The target is a bacterial HTH-type transcriptional regulator with this sequence: MSNSSRRAAAARLLKSAALFAALGDGTRLEIVAKLADGSQQSITQLTAGADVTRQAITKHLHVLETAGIVQSTKRGRETLFALQPRSLEEAQRALAAIAVQWDAALGRLKTFVEE

The starting design is a 72-residue minibinder: HNHKNLTKEKREELTEMIDDIQEMNAYFKELVKMLGESESKKEKKELLKEIGKTQKEMEKRFDEVLEEIAKA

A model of the two together, with the target as the first chain:
Amino acid sequence: MSNSSRRAAAARLLKSAALFAALGDGTRLEIVAKLADGSQQSITQLTAGADVTRQAITKHLHVLETAGIVQSTKRGRETLFALQPRSLEEAQRALAAIAVQWDAALGRLKTFVEE
Amino acid sequence: HNHKNLTKEKREELTEMIDDIQEMNAYFKELVKMLGESESKKEKKELLKEIGKTQKEMEKRFDEVLEEIAKA
């Protein structure tokens, strides 16, 4: 494997891990859902109707931004968040993998309980 | 006490709770498949909302199983 190929493989692994971490949380998925129509929304708008604090929404948005799922832009004094291109396709693949992790975790727990 | 020595009644209760979560994960998988097949932004939005709600409920119920084990 060349150095260039090794760097590309490492970048894919780091991206995949970040996607798993970012999408393994129901609140973050609800944020992604709010943005799925292509809208740009402020933290205030994303916090509306949420069962968590504005501070929690802000932290979730930074996790999503670091994972490359959302992007932010300034409009006047506001910061607006939107999904990056192809984020929904990437989310679907990550969620399928999360379902496999659920199967494994539930299987281990069931075995533990039945012993 | 060693939690491995759960009563038969408790084991059956916990197994039923875990089975319920496994059914929810089957539903979660169906939603994720539909998300990949959808061509509508409106439909994708609604699917993601339901996926998120389902995962939150699965997380909550998983924690409840762990709490019941700790109490036994």

The binder lays two helices across two stretches of the target. One runs from Gln92 to Val113 and offers hydrophobic side chains such as Leu95, Trp102, Leu106 and Leu109, interspersed with the charges of Asp103 and Lys110. The other, from Leu23 to Asp37, mixes glycines, small hydrophobic patches and acidic residues, and meets the binder's second helix. All structures and binding effects here are computed rather than measured, so they may be mistaken.

The first design is Asn25Ser + Lys49Pro + Leu66Ala. The binder's Asn25 rests against target Trp102 and hydrogen bonds to Asp103 and the Ala99 backbone. In the second helix, Lys49 touches target Ala33 and Leu66 grazes Leu109. The modelled interaction gets weaker, and the mutations are dropped. Serine keeps only the bond to Asp103, alanine makes no lasting contact, and proline still meets Ala33 but may strain its helix. Any of these could contribute.

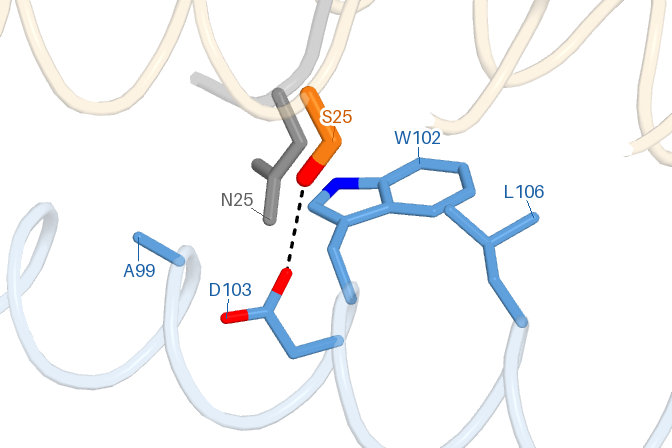
Asn25Ser near target Ala99, Trp102 and Asp103, with the old side chain gray, the new one orange and target residues blue. In every panel, a dashed line is a polar contact in that particular model; the text goes by what most predictions agree on, which may be fewer bonds.

Next comes Lys4Arg + Ile21Val + Gly52Arg. The binder's Lys4 sits in a loop without a regular partner, Ile21 touches target Leu106, and Gly52 skims target Gly26 and Leu29. The prediction is level with the start, which stays in place. Arg52 hydrogen bonds to the Gly26 backbone and forms a salt bridge with target Glu30, but binder Lys56 loses its own bridge to Glu30 and Gln55 loses a hydrogen bond. The new interactions may simply replace old ones.

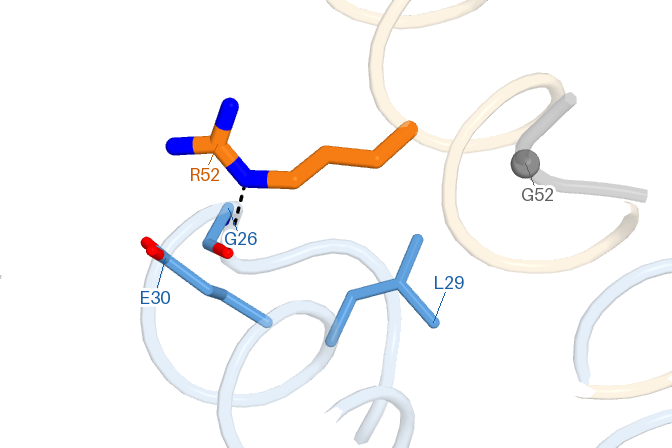
Gly52Arg beside target Gly26, Leu29 and Glu30.

Val65Leu enlarges a second-helix residue that leans on target Leu109. The predicted effect is neutral, so valine stays. Leucine finds the same partner while binder Ile69 slips off target Phe112, suggesting that extra bulk has little to offer here.

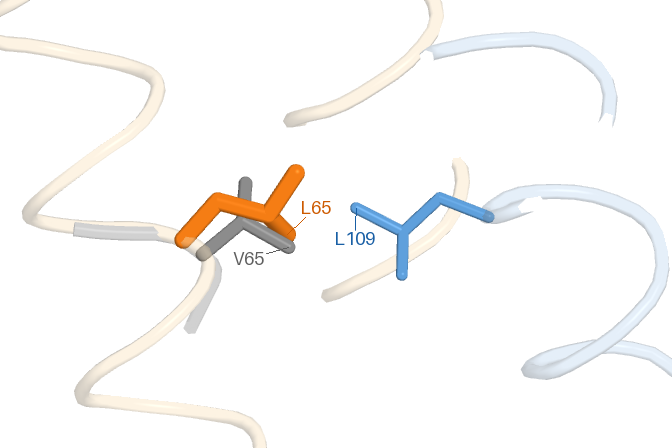
Val65Leu next to target Leu109.

Leu14Gln puts a polar side chain where the first helix meets target Val113. The modelled interaction hardly changes, and the mutation is set aside. Glutamine still reaches Val113, so this contact does not seem to require leucine.

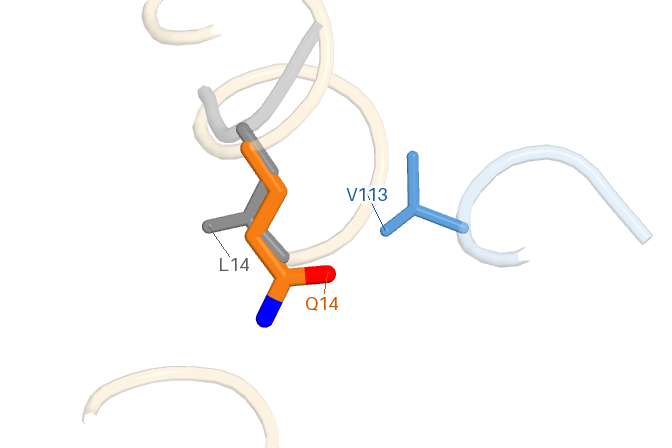
Leu14Gln next to target Val113.

Gln55Met changes a second-helix residue that hydrogen bonds to the backbone of target Leu23 and lies against Gly24. It comes out ahead in the prediction and becomes the best design so far. Methionine gives up the hydrogen bond but spreads over target Gly24, Asp25, Gly26 and Leu29. Glycines leave the backbone open to close approach, and a flexible nonpolar chain probably fits that surface while avoiding the cost of stripping water from an amide.

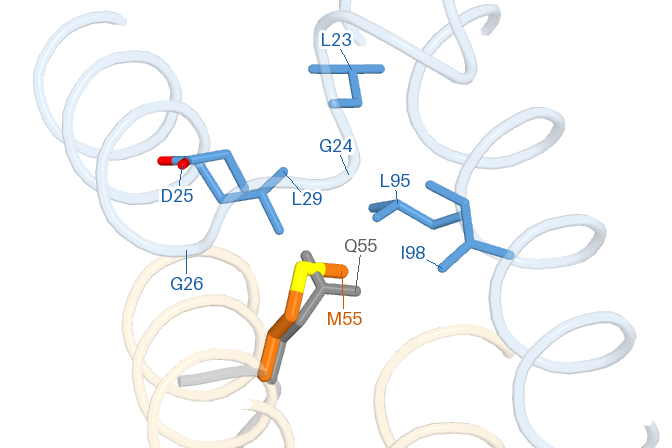
Gln55Met among target Leu23, Gly24, Asp25, Gly26 and Leu29.

With Met55 in place, the next design adds Leu14Phe + Asp19Gly + Leu48Val. The original residues respectively touch target Val113, form a salt bridge with Lys110 and rest on Ala33. There is no clear predicted gain or loss, and none is kept. Phenylalanine holds on to Val113, valine meets target Val32 and Ala33, and glycine abandons the salt bridge. Either that bridge is worth little or the other changes make up for it.

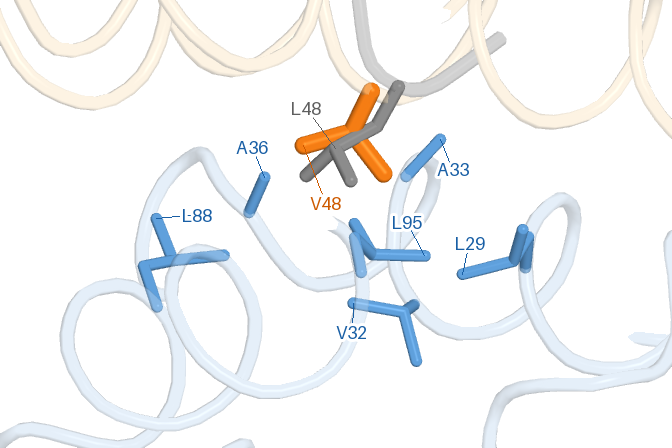
Leu48Val near target Val32, Ala33 and Ala36.

In Ile21Pro + Gln22Asp + Lys44Phe, the first two mutations replace residues lying against target Leu106, and the third replaces one that brushes Leu88. The result is a large predicted loss. Phe44 settles against Leu88, while Asp22 comes close to the like charge of target Asp103 and pairs with Lys110, which loses its bridge to binder Asp19. Pro21 still touches Leu106, but it is a likely culprit because proline lacks the backbone hydrogen that a helix needs for its internal bonding.

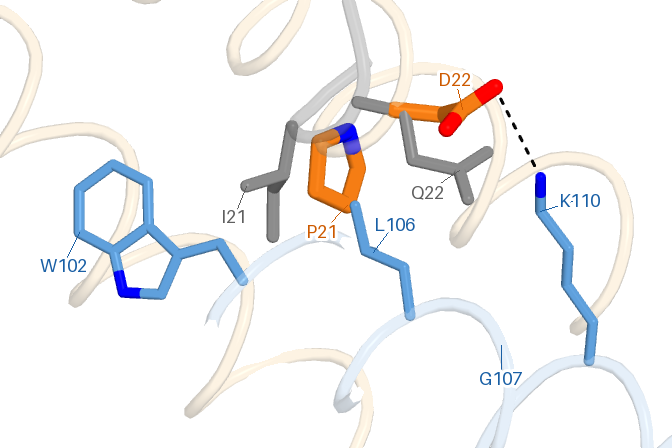
Gln22Asp and Ile21Pro with target Trp102, Leu106 and Lys110.

Glu12Lys reverses a first-helix charge that has no lasting contact with the target. Predicted binding stays about the same, and glutamate remains. Lysine finds no partner either, which probably explains the indifference.

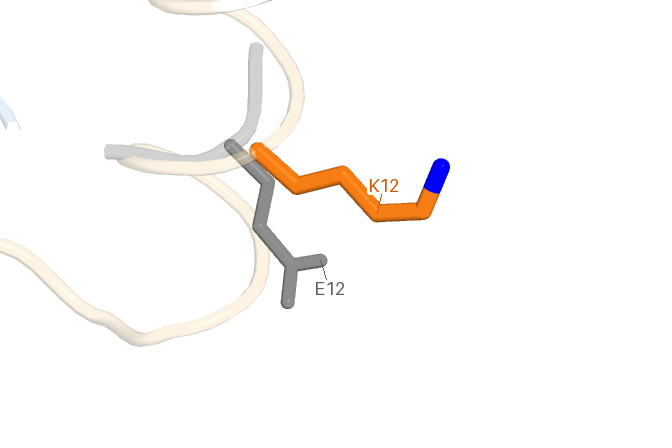
Glu12Lys, with no target residue near enough to draw.

Gly36Glu + Lys44Gln + Leu48Asp alters positions on either side of the binder's turn. Gly36 and Lys44 only graze target Gln92 and Leu88, respectively, while Leu48 sits on target Ala33. The combination is computed to be strongly unfavorable. Glu36 now touches Gln92, but binder Val32 and Leu35 lose their hold on it, and Gln44 has no regular partner. Asp48 remains against Ala33, placing a charge in mostly nonpolar surroundings. That is a plausible cost, since valine is tolerated here, though the mutations are not tested separately.

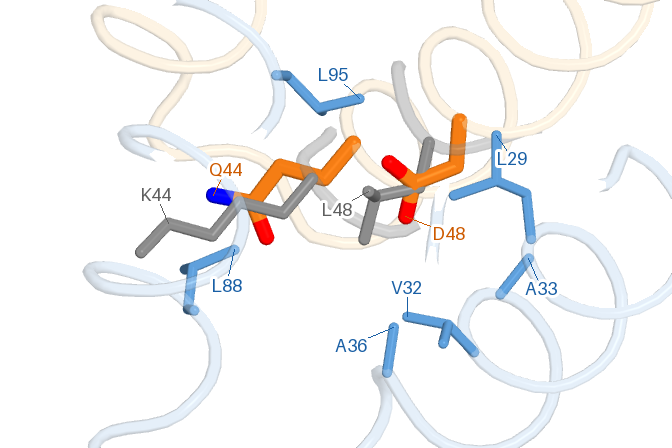
Leu48Asp and Lys44Gln near target Val32, Ala33, Ala36 and Leu88.

Ile51Leu + Gly52Ala + Glu59Gln falls entirely in the second helix. The binder's Ile51 contacts target Leu95, Gly52 skims Gly26, Leu29 and Glu30, and Glu59 lies against target Trp102. The modelled interaction gets stronger, and all three join Met55 in the best design so far. Ala52 rests on Leu29 and Glu30, whereas Leu51 and Gln59 make only glancing contacts. Farther away, binder Arg11 gains a hydrogen bond to the backbone of target Glu115. Alanine may fill a small gap and steady the helix, and removing a negative charge may suit the target's acidic stretch, but the credit belongs to the set.

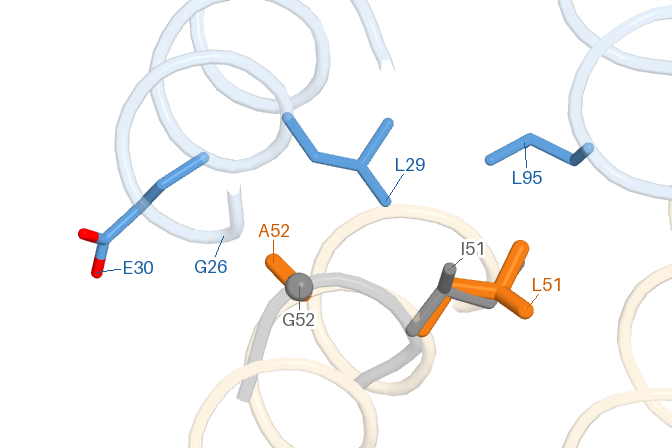
Gly52Ala and Ile51Leu with target Gly26, Leu29, Glu30 and Leu95.

On this background, Ile21Met replaces a branched side chain that touches target Leu106. The prediction barely moves, so isoleucine stays. Methionine keeps the contact, and some added packing elsewhere brings no clear benefit. The position seems to accept various nonpolar residues, provided they are compatible with a helix.

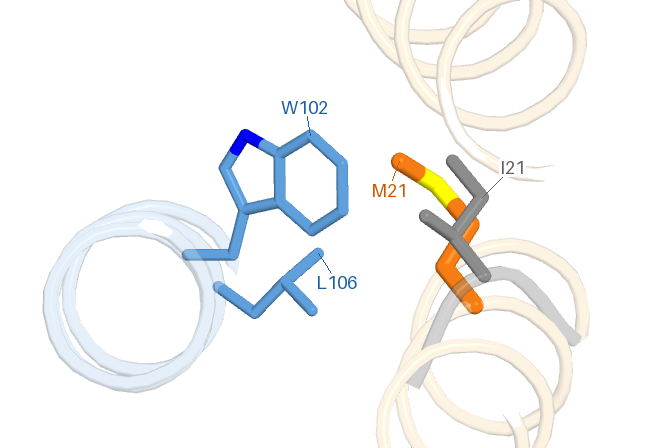
Ile21Met beside target Trp102 and Leu106.

Gln22Asp now appears alone, again replacing a residue that lies against target Leu106. It is computed to be roughly neutral and is not adopted. Aspartate keeps that contact despite sitting near target Asp103. This points toward proline, or possibly Phe44, as the cause of the earlier predicted loss, although the background has since changed.

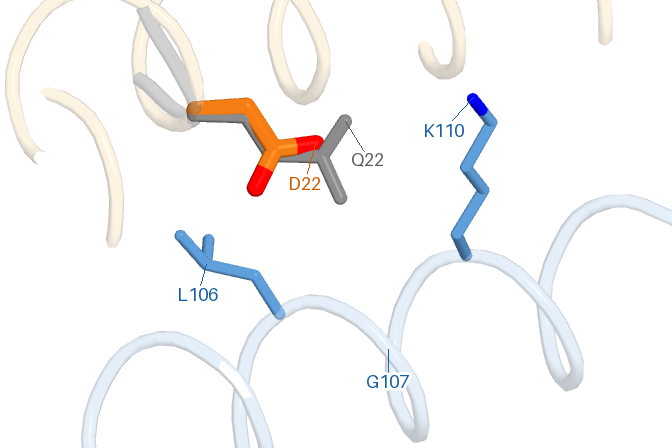
Gln22Asp near target Leu106, Gly107 and Lys110.

Gln59Lys adds a positive charge where the binder only brushes target Trp102. The modelled interaction holds steady, and glutamine is retained. Lysine makes the same faint contact and forms no salt bridge, so its charge apparently goes unused.

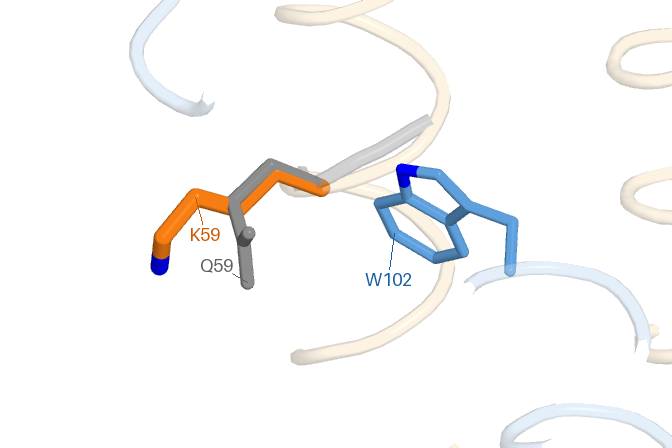
Gln59Lys beside target Trp102.

The next design is Phe28Trp + Gly36Lys + Lys45Leu. The binder's Phe28 sits on target Leu95 and Ala99, Gly36 grazes Gln92, and Lys45 touches target Ala36 while forming a salt bridge with Asp37. The predicted effect is strongly negative. Tryptophan additionally reaches target Ile98, Lys36 finds no partner, and leucine stays in contact but cannot form the bridge. Binder Val32 also loses touch with target Gln92. The missing charge pair or crowding by the larger ring could be responsible, and new hydrogen bonds from binder Gln59 to the target backbone do not compensate.

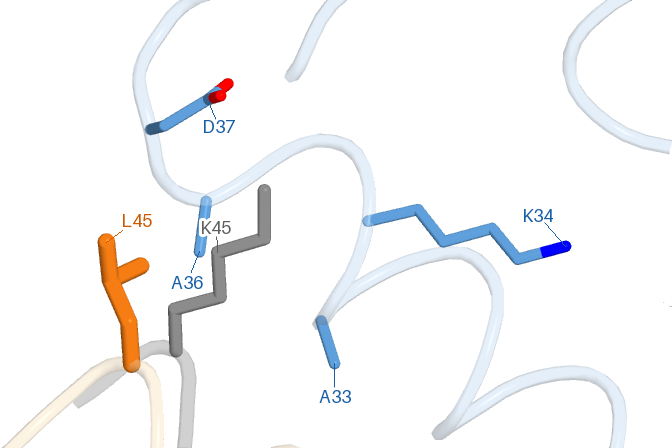
Lys45Leu near target Ala33, Lys34, Ala36 and Asp37.

Leu6Met changes a loop residue at the fringe of target Val113. The design ties with the best so far in the prediction and is left behind. Methionine is just as peripheral, and the loss of binder Arg11's hydrogen bond to target Glu115 suggests that bond matters little.

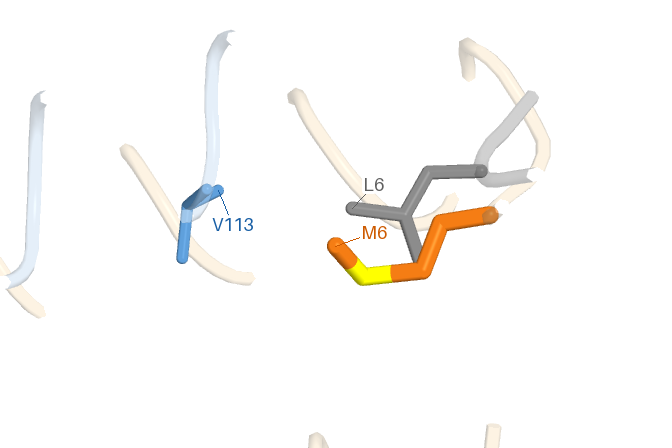
Leu6Met near target Val113.

Leu51Tyr introduces an aromatic ring where leucine lightly touches target Leu29 and Leu95. It comes out far behind in the prediction. Tyrosine contacts both more fully, and binder Phe28 and Met55 reach target Ile98, so the contacts alone do not explain the result. Perhaps a space that accommodates isoleucine or leucine is too tight for the ring, or leaves its hydroxyl without a partner.

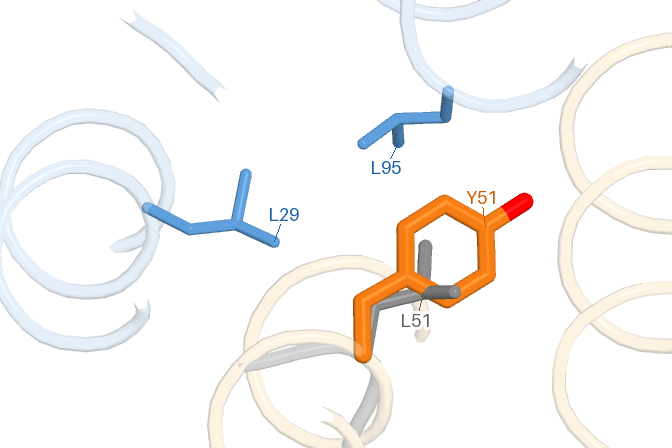
Leu51Tyr with target Leu29 and Leu95.

The best design overall carries Ile51Leu + Gly52Ala + Gln55Met + Glu59Gln and is far ahead of the start in the prediction: HNHKNLTKEKREELTEMIDDIQEMNAYFKELVKMLGESESKKEKKELLKELAKTMKEMQKRFDEVLEEIAKA

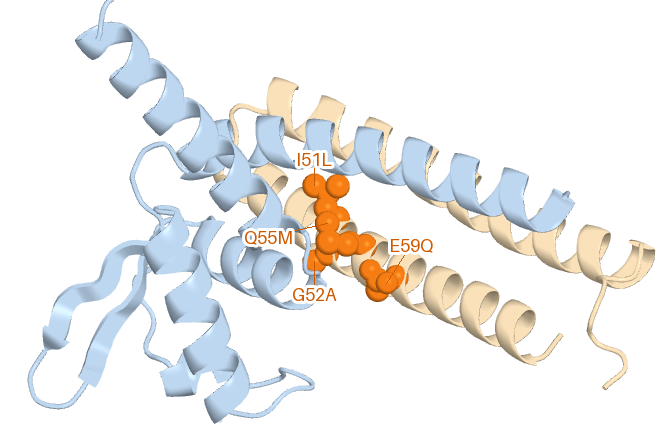
The final complex, with the target pale blue, the binder pale orange and side chains that differ from the start as orange spheres.

For this target, the predictions favor a binder with a long hydrophobic face. Binder Ile18, Ile21, Phe28, Val32, Met58, Phe62, Val65 and Ile69 cover the target from Gln92 to Val113, though several are never varied. Polar contacts complete the interface: binder Asn25 and Lys29 engage target Asp103, Lys45 pairs with target Asp37, and Lys56 with target Glu30 and Asp51.

The predicted gains come from the second helix, mostly opposite target Gly24 to Glu30. The clearest preference is for flexible, nonpolar methionine at binder position 55, with support as a group for aliphatic leucine at 51, small alanine at 52 and neutral glutamine at 59. The predictions argue directly against tyrosine at 51. With less certainty, because the mutations come in combinations, they also discourage prolines within the helices, a negative charge at 48, a larger ring at 28, and giving up the polar contacts of Asn25 or Lys45.